The target was the His-Xaa-Ser system protein HxsD from Bacteroidota, possibly a single domain of it: MKDIIKLNNELHFSLNEEIYSEDVVYKCFYWYGADFNIDINKIDSMFLINITSKLDSINHNELLVKIKQDLIDFKLRDIVTKETKNIRELLIAKAFAHFESDDNPLTEISDPIGFDPTNF

The starting binder was a 121-residue nanobody, numbered sequentially along its chain: QVQLVESGGGLVQAGGSLRLSCAASGFTGDVWRMEWYRQAPGKEREGVASIYISGHGTRYADSVKGRFTISRDNAKNTVYLQMNSLKPEDTAVYYCNVEELIGKYSSVEYWGQGTQVTVSA

Backbone model:
């Protein structure tokens, strides 16, 4: 988080796309729309975030602490989602190939990964 | 019950235009992201365009930039794909994909049944 500008009821800063993916940025700030007007622009690999409170004033430091924590939480969830998506797609392809085999069907779809996606 | 209804596909000559629609209904949460994918015979499914609930943050595959435009109507929960200057290589089944927020960090994806787009030379 860089180039922080604090004005009356406004907060402006930039986020690096290499640190925070587009999904992370948009999903995170989606939840701010009830109390804030959020404007997100992307220039090259930087997101420019402009936040305006719907009220006359804001506590900039309190809002920044919340945003920093939320960005971490959404980033962690995004990493887990993307890593498990690839694993799920591989497991589905493996199960599909097993299901359509003309050989004696194997009954060990849940091995060797150590858990069955249906139990997860 | 969640439903995605795609429409607007068909046969068109090269250089022509089509407008795809995907009407999304039956959601209890917000549809925060809507996307179009396509799959040509014998090829992997690829992303075509995406749009976030704000109407900003559109993304396009390089092969369609400048020719295709994604948009959404949040009141109708409908996403559109305006396809201009169509080429034979745009021939594919086009799929609507939407992501519903079911919690602060949790979401579910849904896929439409697909609509065929055929571009003749």
């Amino acid at each position: 988080m860089k180039d922080i500008i604090k004005l009356n009821n406004e907060l402006h800063f930039s986020l690096n796309e290499e640190i925070y993916s587009e999904d992370v940025v948009y999903k995170c700030f989606y939840w701010y729309g009830a109390d804030f007007n959020i404007d997100i622009n992307k220039i090259d690999s930087m997101f420019l975030i402009n936040i305006t409170s719907k009220l006359d004033s804001i506590n900039h430091n309190e809002l920044l602490v919340k945003i920093k924590q939320d960005l971490i939480d959404f980033k962690l969830r995004d990493i887990v989602t993307k890593e498990t998506k690839n694993i799920r797609e591989l497991l589905i392809a493996k199960a599909f190939a097993h299901f359509e085999s003309d050989d004696n069907p194997l009954t060990e779809i849940s091995d060797p990964i150590g858990f069955d996606p249906t139990n997860f | 019950q969640v439903q995605l209804v795609e429409s607007g596909g068909g046969l068109v000559q090269a250089g022509g235009s089509l407008r795809l629609s995907c009407a999304a209904s039956g959601f209890t949460g917000d549809v925060w992201r809507m996307e179009w994918y396509r799959q040509a015979p014998g090829k992997e499914r690829e992303g075509v365009a995406s749009i976030y609930i704000s109407g900003h943050g559109t993304r396009y595959a390089d092969s369609v930039k400048g020719r295709f435009t994604i948009s959404r109507d949040n009141a109708k929960n409908t996403v559109y794909l305006q396809m201009n200057s169509l080429k034979p290589e745009d021939t594919a089944v086009y799929y609507c994909n939407v992501e519903e927020l079911i919690g602060k960090y949790s979401s579910v994806e849904y896929w439409g049944q697909g609509t065929q787009v055929t571009v003749s030379a």

The site was largely helical, with the target's aromatic Tyr26, Tyr30, Trp31 and Phe74 set among charged residues. The binder's Trp32, in CDR1, lay against target Asp23, Tyr26 and Lys27, while its Arg33, Arg59 and Glu99 formed salt bridges with target Asp23, Glu22 and Lys27, respectively. All structures and binding outcomes described here were computed, and none was measured. Each variant was built on and compared with the best design so far, termed the reference.

The first variant, p.Tyr52Phe/p.Tyr105Ser, altered CDR2 and CDR3. Binder Tyr52 had packed against target Glu22, Asp23 and Tyr26, hydrogen-bonding to Asp23; Tyr105 had rested on target Asp73, Phe74 and Arg77, hydrogen-bonding to Asp73. The result was a predicted loss, with no reliable binding orientation. Removing either the hydroxyl at 52 or the ring at 105 could have been responsible.

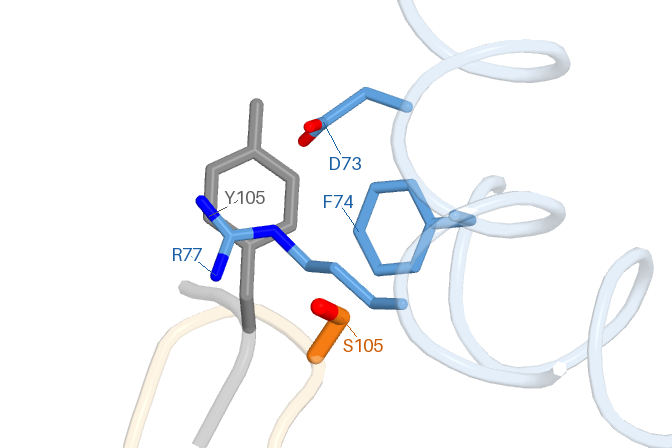
The p.Tyr105Ser replacement near target Asp73, Phe74 and Arg77, with the old side chain gray, the new one orange and target residues blue. The close-ups each come from a single predicted structure, whose polar contacts are dashed; the text goes by what most predictions agree on, which may be fewer bonds.

In p.Ser54Asn/p.Gly103Ser, the original residues had only grazed the target, Ser54 in CDR2 at Tyr26 and Gly103 in CDR3 at Trp31. Predicted binding was essentially unchanged. The new side chains remained equally peripheral, although the binder shifted, losing its Lys104 backbone hydrogen bond to target Trp31 and its Tyr105 contacts with target Asp73.

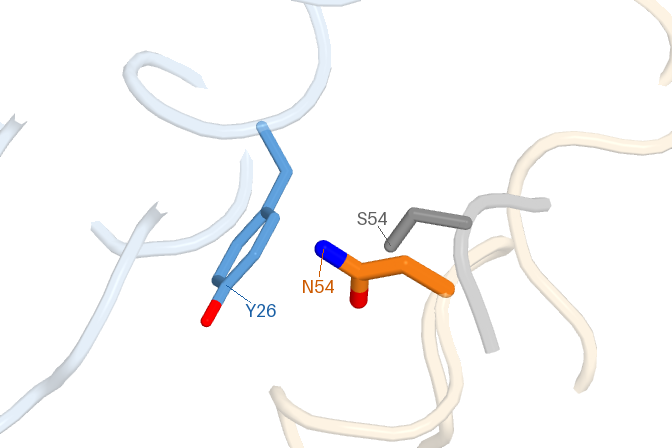
The p.Ser54Asn replacement beside target Tyr26.

The variant p.Tyr52Arg/p.Gly103Pro exchanged the ring lying on target Glu22, Asp23 and Tyr26, together with the glycine near target Trp31. The pair was expected to hurt, and the complex could not be modelled with confidence. Arginine may have fitted the ring's place poorly, or proline may have constrained CDR3.

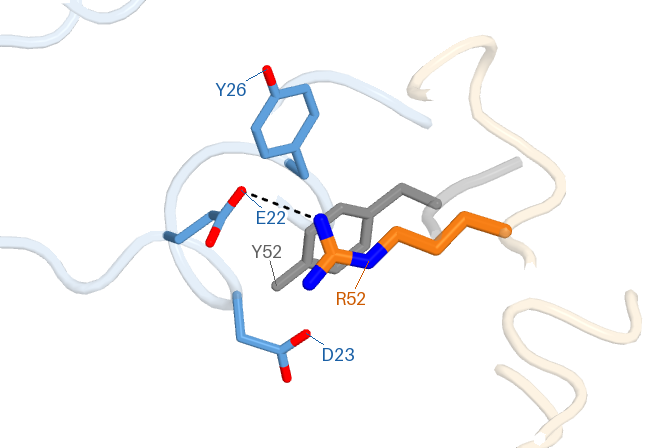
The p.Tyr52Arg replacement with target Glu22, Asp23 and Tyr26.

With p.Tyr105Glu, an acid replaced the ring spanning target Asp73, Phe74 and Arg77. Little difference in binding was predicted. Glu105 packed only on Arg77, and in the shifted complex binder Arg59 gained a salt bridge to target Asp23, while binder Lys104 lost its bonds to target Trp31 and Asp70. Tyrosine thus appeared dispensable here, perhaps because the rearrangement compensated.

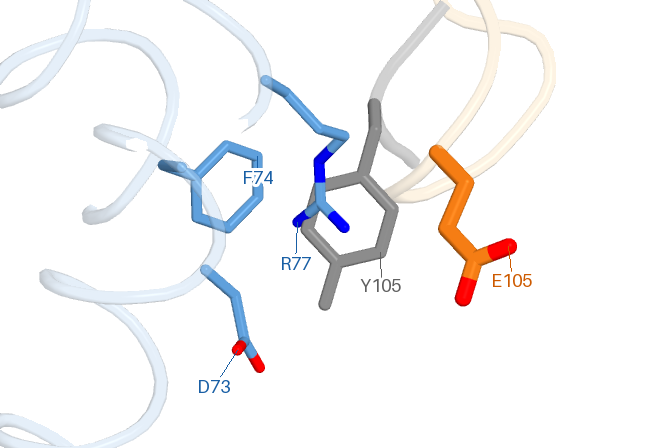
The p.Tyr105Glu replacement with target Asp73, Phe74 and Arg77.

The single replacement p.Tyr52His put a smaller, more polar ring in place of the one contacting target Glu22, Asp23 and Tyr26. It gave a predicted loss and no dependable placement of the binder. Aromatic character alone was apparently insufficient, possibly because histidine lacks the reach and surface of tyrosine.

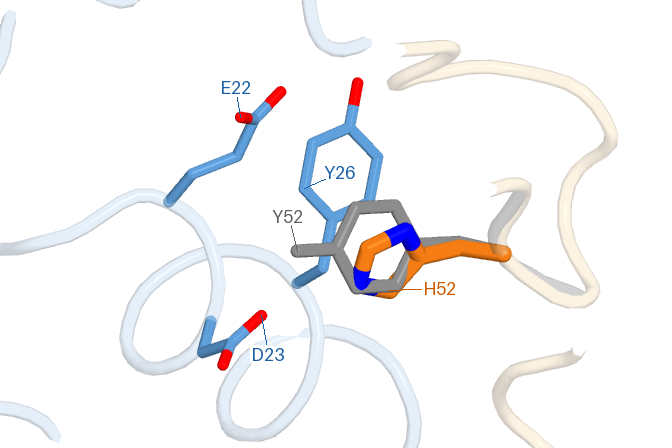
The p.Tyr52His variant laid onto the earlier design's pose, with target Glu22, Asp23 and Tyr26.

In CDR3, p.Ser106Asp changed a serine that had no consistent contact with the target. This was expected to help, and the variant became the reference. Asp106 formed a salt bridge with target Arg77, a plausible source of the gain. The binder also moved: its Ser54 hydrogen-bonded to the backbone of target Tyr26 and packed on target Tyr30, while its Tyr105 traded the hydrogen bond to target Asp73 for a backbone one to target Lys27.

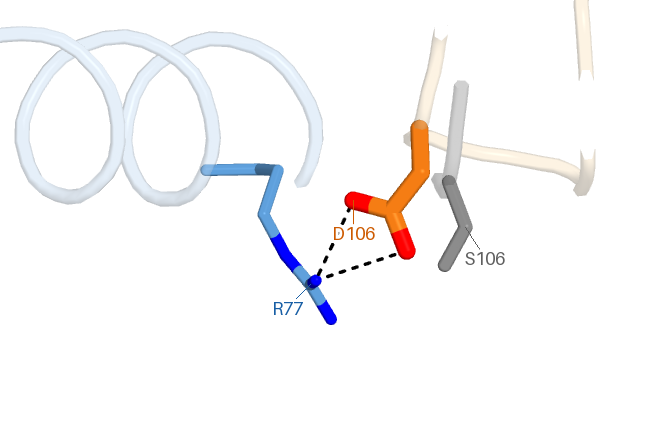
The p.Ser106Asp replacement beside target Arg77.

On this background, p.Tyr52Arg was examined alone, the tyrosine now lying against target Glu22 and Tyr26. A loss was predicted. Arg52 formed salt bridges with target Glu22 and Asp23, but no longer packed on Tyr26. Binder Arg33 lost its own bridge to Asp23 and sat near the like-charged target Lys27, and the Ser54 hydrogen bond disappeared. The added charge seemed to displace an existing pairing at the cost of aromatic packing.

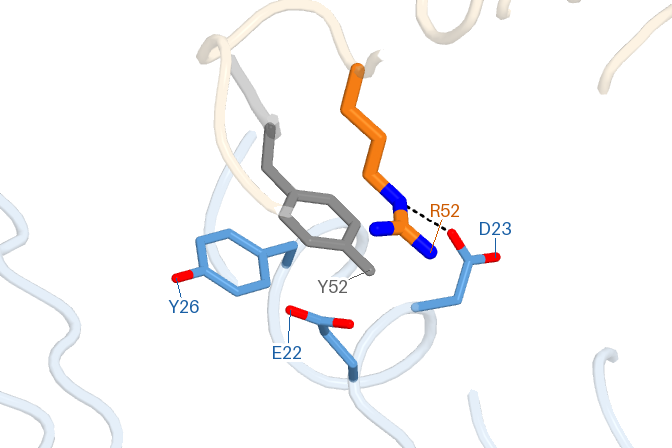
The p.Tyr52Arg replacement among target Glu22, Asp23 and Tyr26.

The variant p.Tyr52Met/p.Lys104Glu removed the same ring and reversed a CDR3 charge. Lys104 had packed on target Trp31 and Phe74, with its backbone hydrogen-bonded to Trp31. The predicted loss was large, and no credible complex emerged. Glutamate may have been repelled by target Asp70, the lysine's partner in the starting design, but its effect could not be separated from that of methionine.

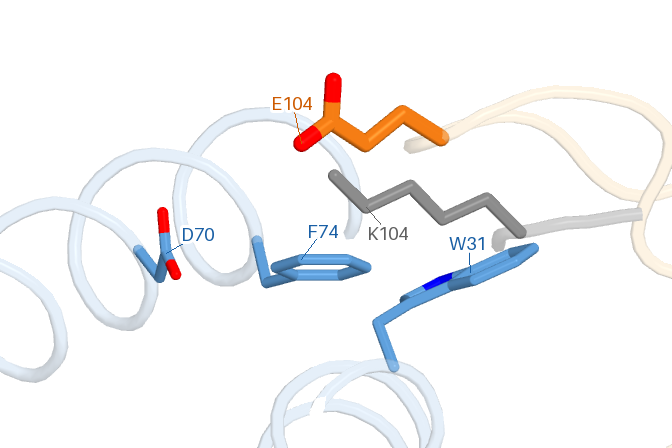
The p.Lys104Glu replacement with target Trp31, Asp70 and Phe74.

In p.Tyr52Leu, a branched aliphatic side chain replaced the ring on target Glu22 and Tyr26. This was expected to hurt severely, and the binder's position was left uncertain. Hydrophobicity alone seemed a poor substitute for a flat ring with a polar tip beside these acidic and aromatic residues.

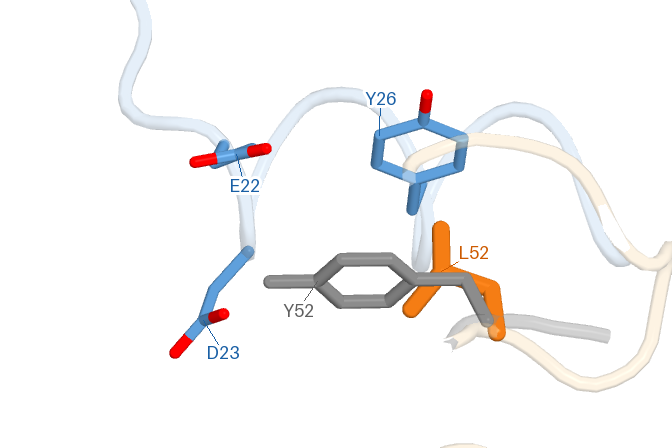
The p.Tyr52Leu variant superimposed on the earlier design's pose, with target Glu22, Asp23 and Tyr26.

The replacement p.Leu101Lys introduced a charge in CDR3, where leucine had nestled against target Lys27, Tyr30 and Trp31. A large predicted loss followed, without a trustworthy model of the complex. Placing a positive group against aromatic rings and next to another lysine probably combined a desolvation cost with repulsion.

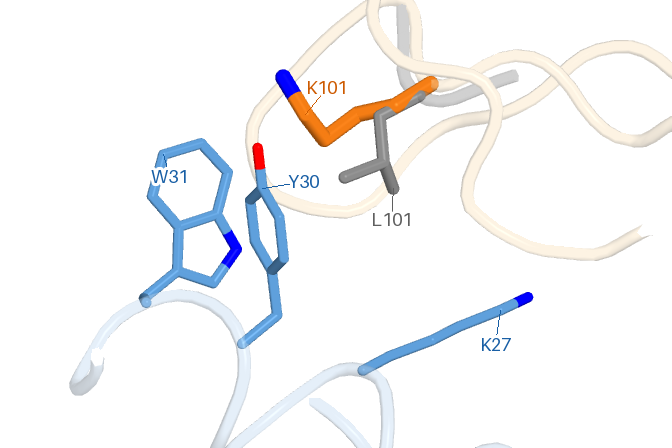
The p.Leu101Lys replacement with target Lys27, Tyr30 and Trp31.

The variant p.Tyr52Val/p.Tyr105Val shortened both tyrosines. Tyr52 had covered target Glu22 and Tyr26, while Tyr105 had packed on target Asp73, Phe74 and Arg77 and bonded through its backbone to target Lys27. The combination was expected to hurt greatly and yielded no well-defined orientation. Given the earlier single replacements, position 52 was the likelier cause, although neither valine was tested alone.

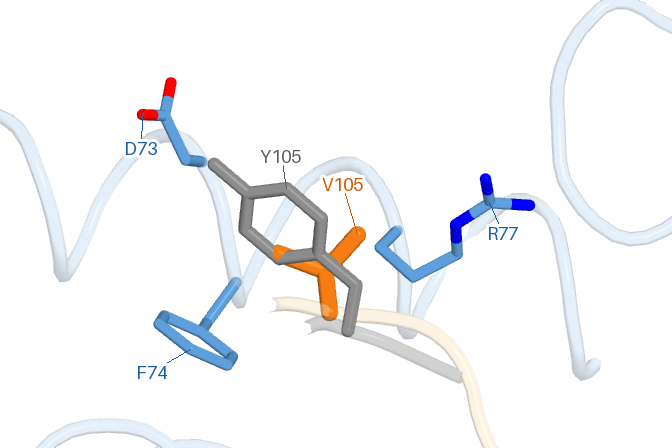
The p.Tyr105Val replacement with target Asp73, Phe74 and Arg77.

In p.Asp30Lys/p.Ser54Val, both original residues had packed on target Tyr30. Binder Asp30, in CDR1, had also hydrogen-bonded to it, and Ser54 to the backbone of target Tyr26. A predicted gain made this pair the new reference. Lys30 lay on target Tyr30 and Trp31, and Val54 on target Tyr30, Gly33 and Ile38. Binder Trp32 also reached target Tyr30, and binder His56 hydrogen-bonded to target Asp39, in a strand. These additions apparently outweighed the losses, which included the bridge from binder Glu99 to target Lys27, but neither replacement could be credited individually.

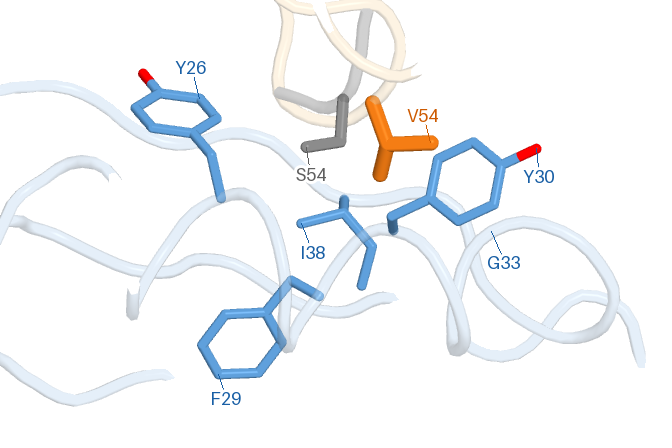
The p.Ser54Val replacement with target Tyr26, Phe29, Tyr30, Gly33 and Ile38.

With p.Leu101Met, the side chain against target Lys27, Tyr30 and Trp31 became longer and unbranched. The model predicted a gain, and methionine was carried forward in the reference. Its partners were the same as those of leucine, so the contacts did not explain the result. A flexible, uncharged chain may simply have fitted the rings more closely.

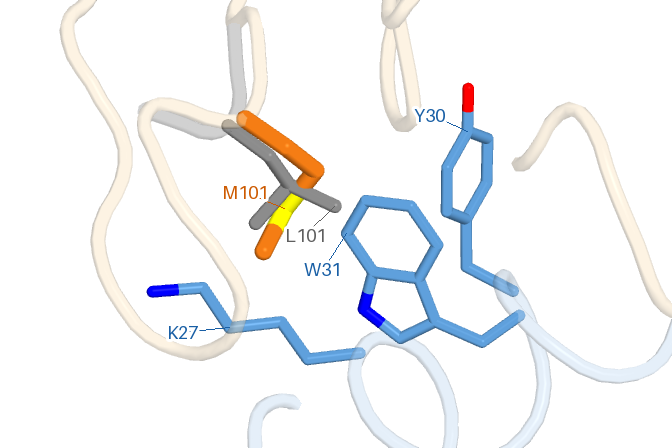
The p.Leu101Met replacement with target Lys27, Tyr30 and Trp31.

The replacement p.Lys104Arg concerned a lysine that paired with target Asp70, packed on Phe74 and bonded through its backbone to Trp31. It was predicted to be roughly neutral. Arginine preserved these interactions but approached the like-charged target Lys66, which may have offset any benefit from its broader charged group.

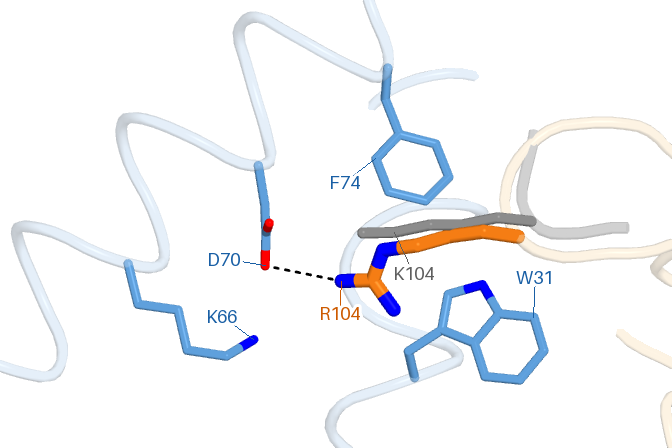
The p.Lys104Arg replacement with target Trp31, Lys66, Asp70 and Phe74.

In p.Lys30Arg, the binder lysine being exchanged had, in the current reference, packed on target Trp31. Expected binding stayed about level. Arginine lay on the same ring, suggesting that either long, positively charged side chain could serve.

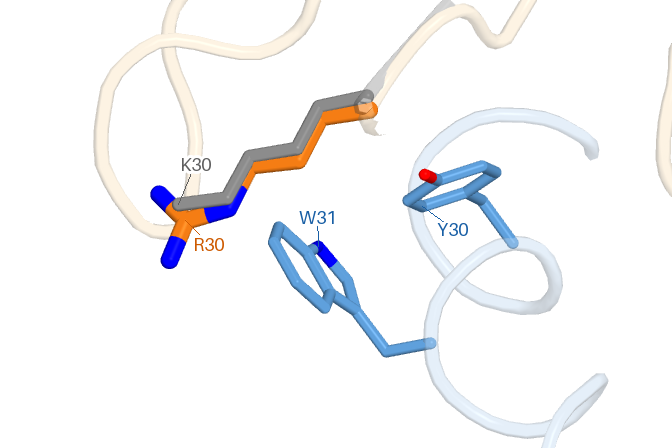
The p.Lys30Arg replacement near target Tyr30 and Trp31.

The variant p.Lys30Ile replaced that same lysine on target Trp31 with a shorter, branched hydrocarbon. The outcome was a large predicted loss. Ile30 packed on target Tyr30 instead, as did binder Ile53, while binder Trp32 lost contact with that ring. Binder Val54 left target Gly33, and binder His56 lost a hydrogen bond to the backbone of target Ile38. Isoleucine appeared to miss Trp31 and to unsettle the neighbouring loop.

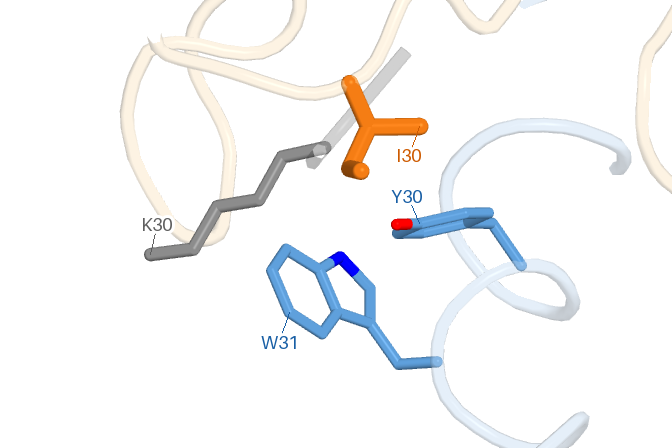
The p.Lys30Ile replacement near target Tyr30 and Trp31.

In CDR2, p.Gly55Ser added a side chain to a glycine that had formed a backbone-to-backbone hydrogen bond with target Ile40. It was expected to hurt. Ser55 packed on target Asp39, but the Ile40 bond was lost, along with the hydrogen bonds from binder His56 to target Ile38 and Asp39 and the contact of binder Val54 with target Gly33. Glycine probably allowed the loop to approach the strand closely.

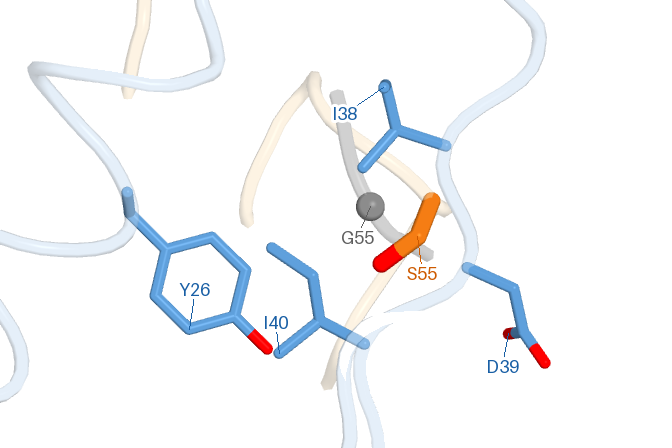
The p.Gly55Ser replacement with target Tyr26, Ile38, Asp39 and Ile40.

The best design overall was therefore p.Asp30Lys/p.Ser54Val/p.Leu101Met/p.Ser106Asp, which showed a large predicted gain over the start and a confidently modelled interface: QVQLVESGGGLVQAGGSLRLSCAASGFTGKVWRMEWYRQAPGKEREGVASIYIVGHGTRYADSVKGRFTISRDNAKNTVYLQMNSLKPEDTAVYYCNVEEMIGKYDSVEYWGQGTQVTVSA

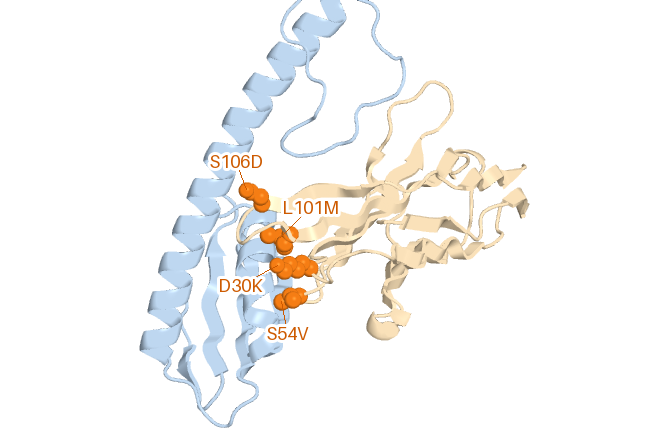
The whole final complex, with the target pale blue, the binder pale orange and side chains differing from the start as orange spheres.

Taken together, the predictions favored a binder that covered the target's Tyr26, Tyr30 and Trp31 and matched the charges around them. Binder Trp32 and Tyr52 supplied aromatic packing, with Tyr52 also hydrogen-bonding to target Glu22 in the final model; every variant lacking this tyrosine gave a predicted loss. Position 101 favored an uncharged hydrophobic chain, methionine over leucine, and position 30 a long basic one, lysine or arginine. Val54, adopted together with Lys30, packed toward the target's strand, where Gly55 and His56 provided hydrogen bonds.

At the edges, the favored design paired binder Arg33 with target Asp23, Arg59 with Glu22, a basic residue at 104 with Asp70, and Asp106 with Arg77. Position 105 had tolerated glutamate on the starting background. The predictions argued against replacing Tyr52, placing lysine at 101 or isoleucine at 30, and adding even a side chain as small as serine at 55.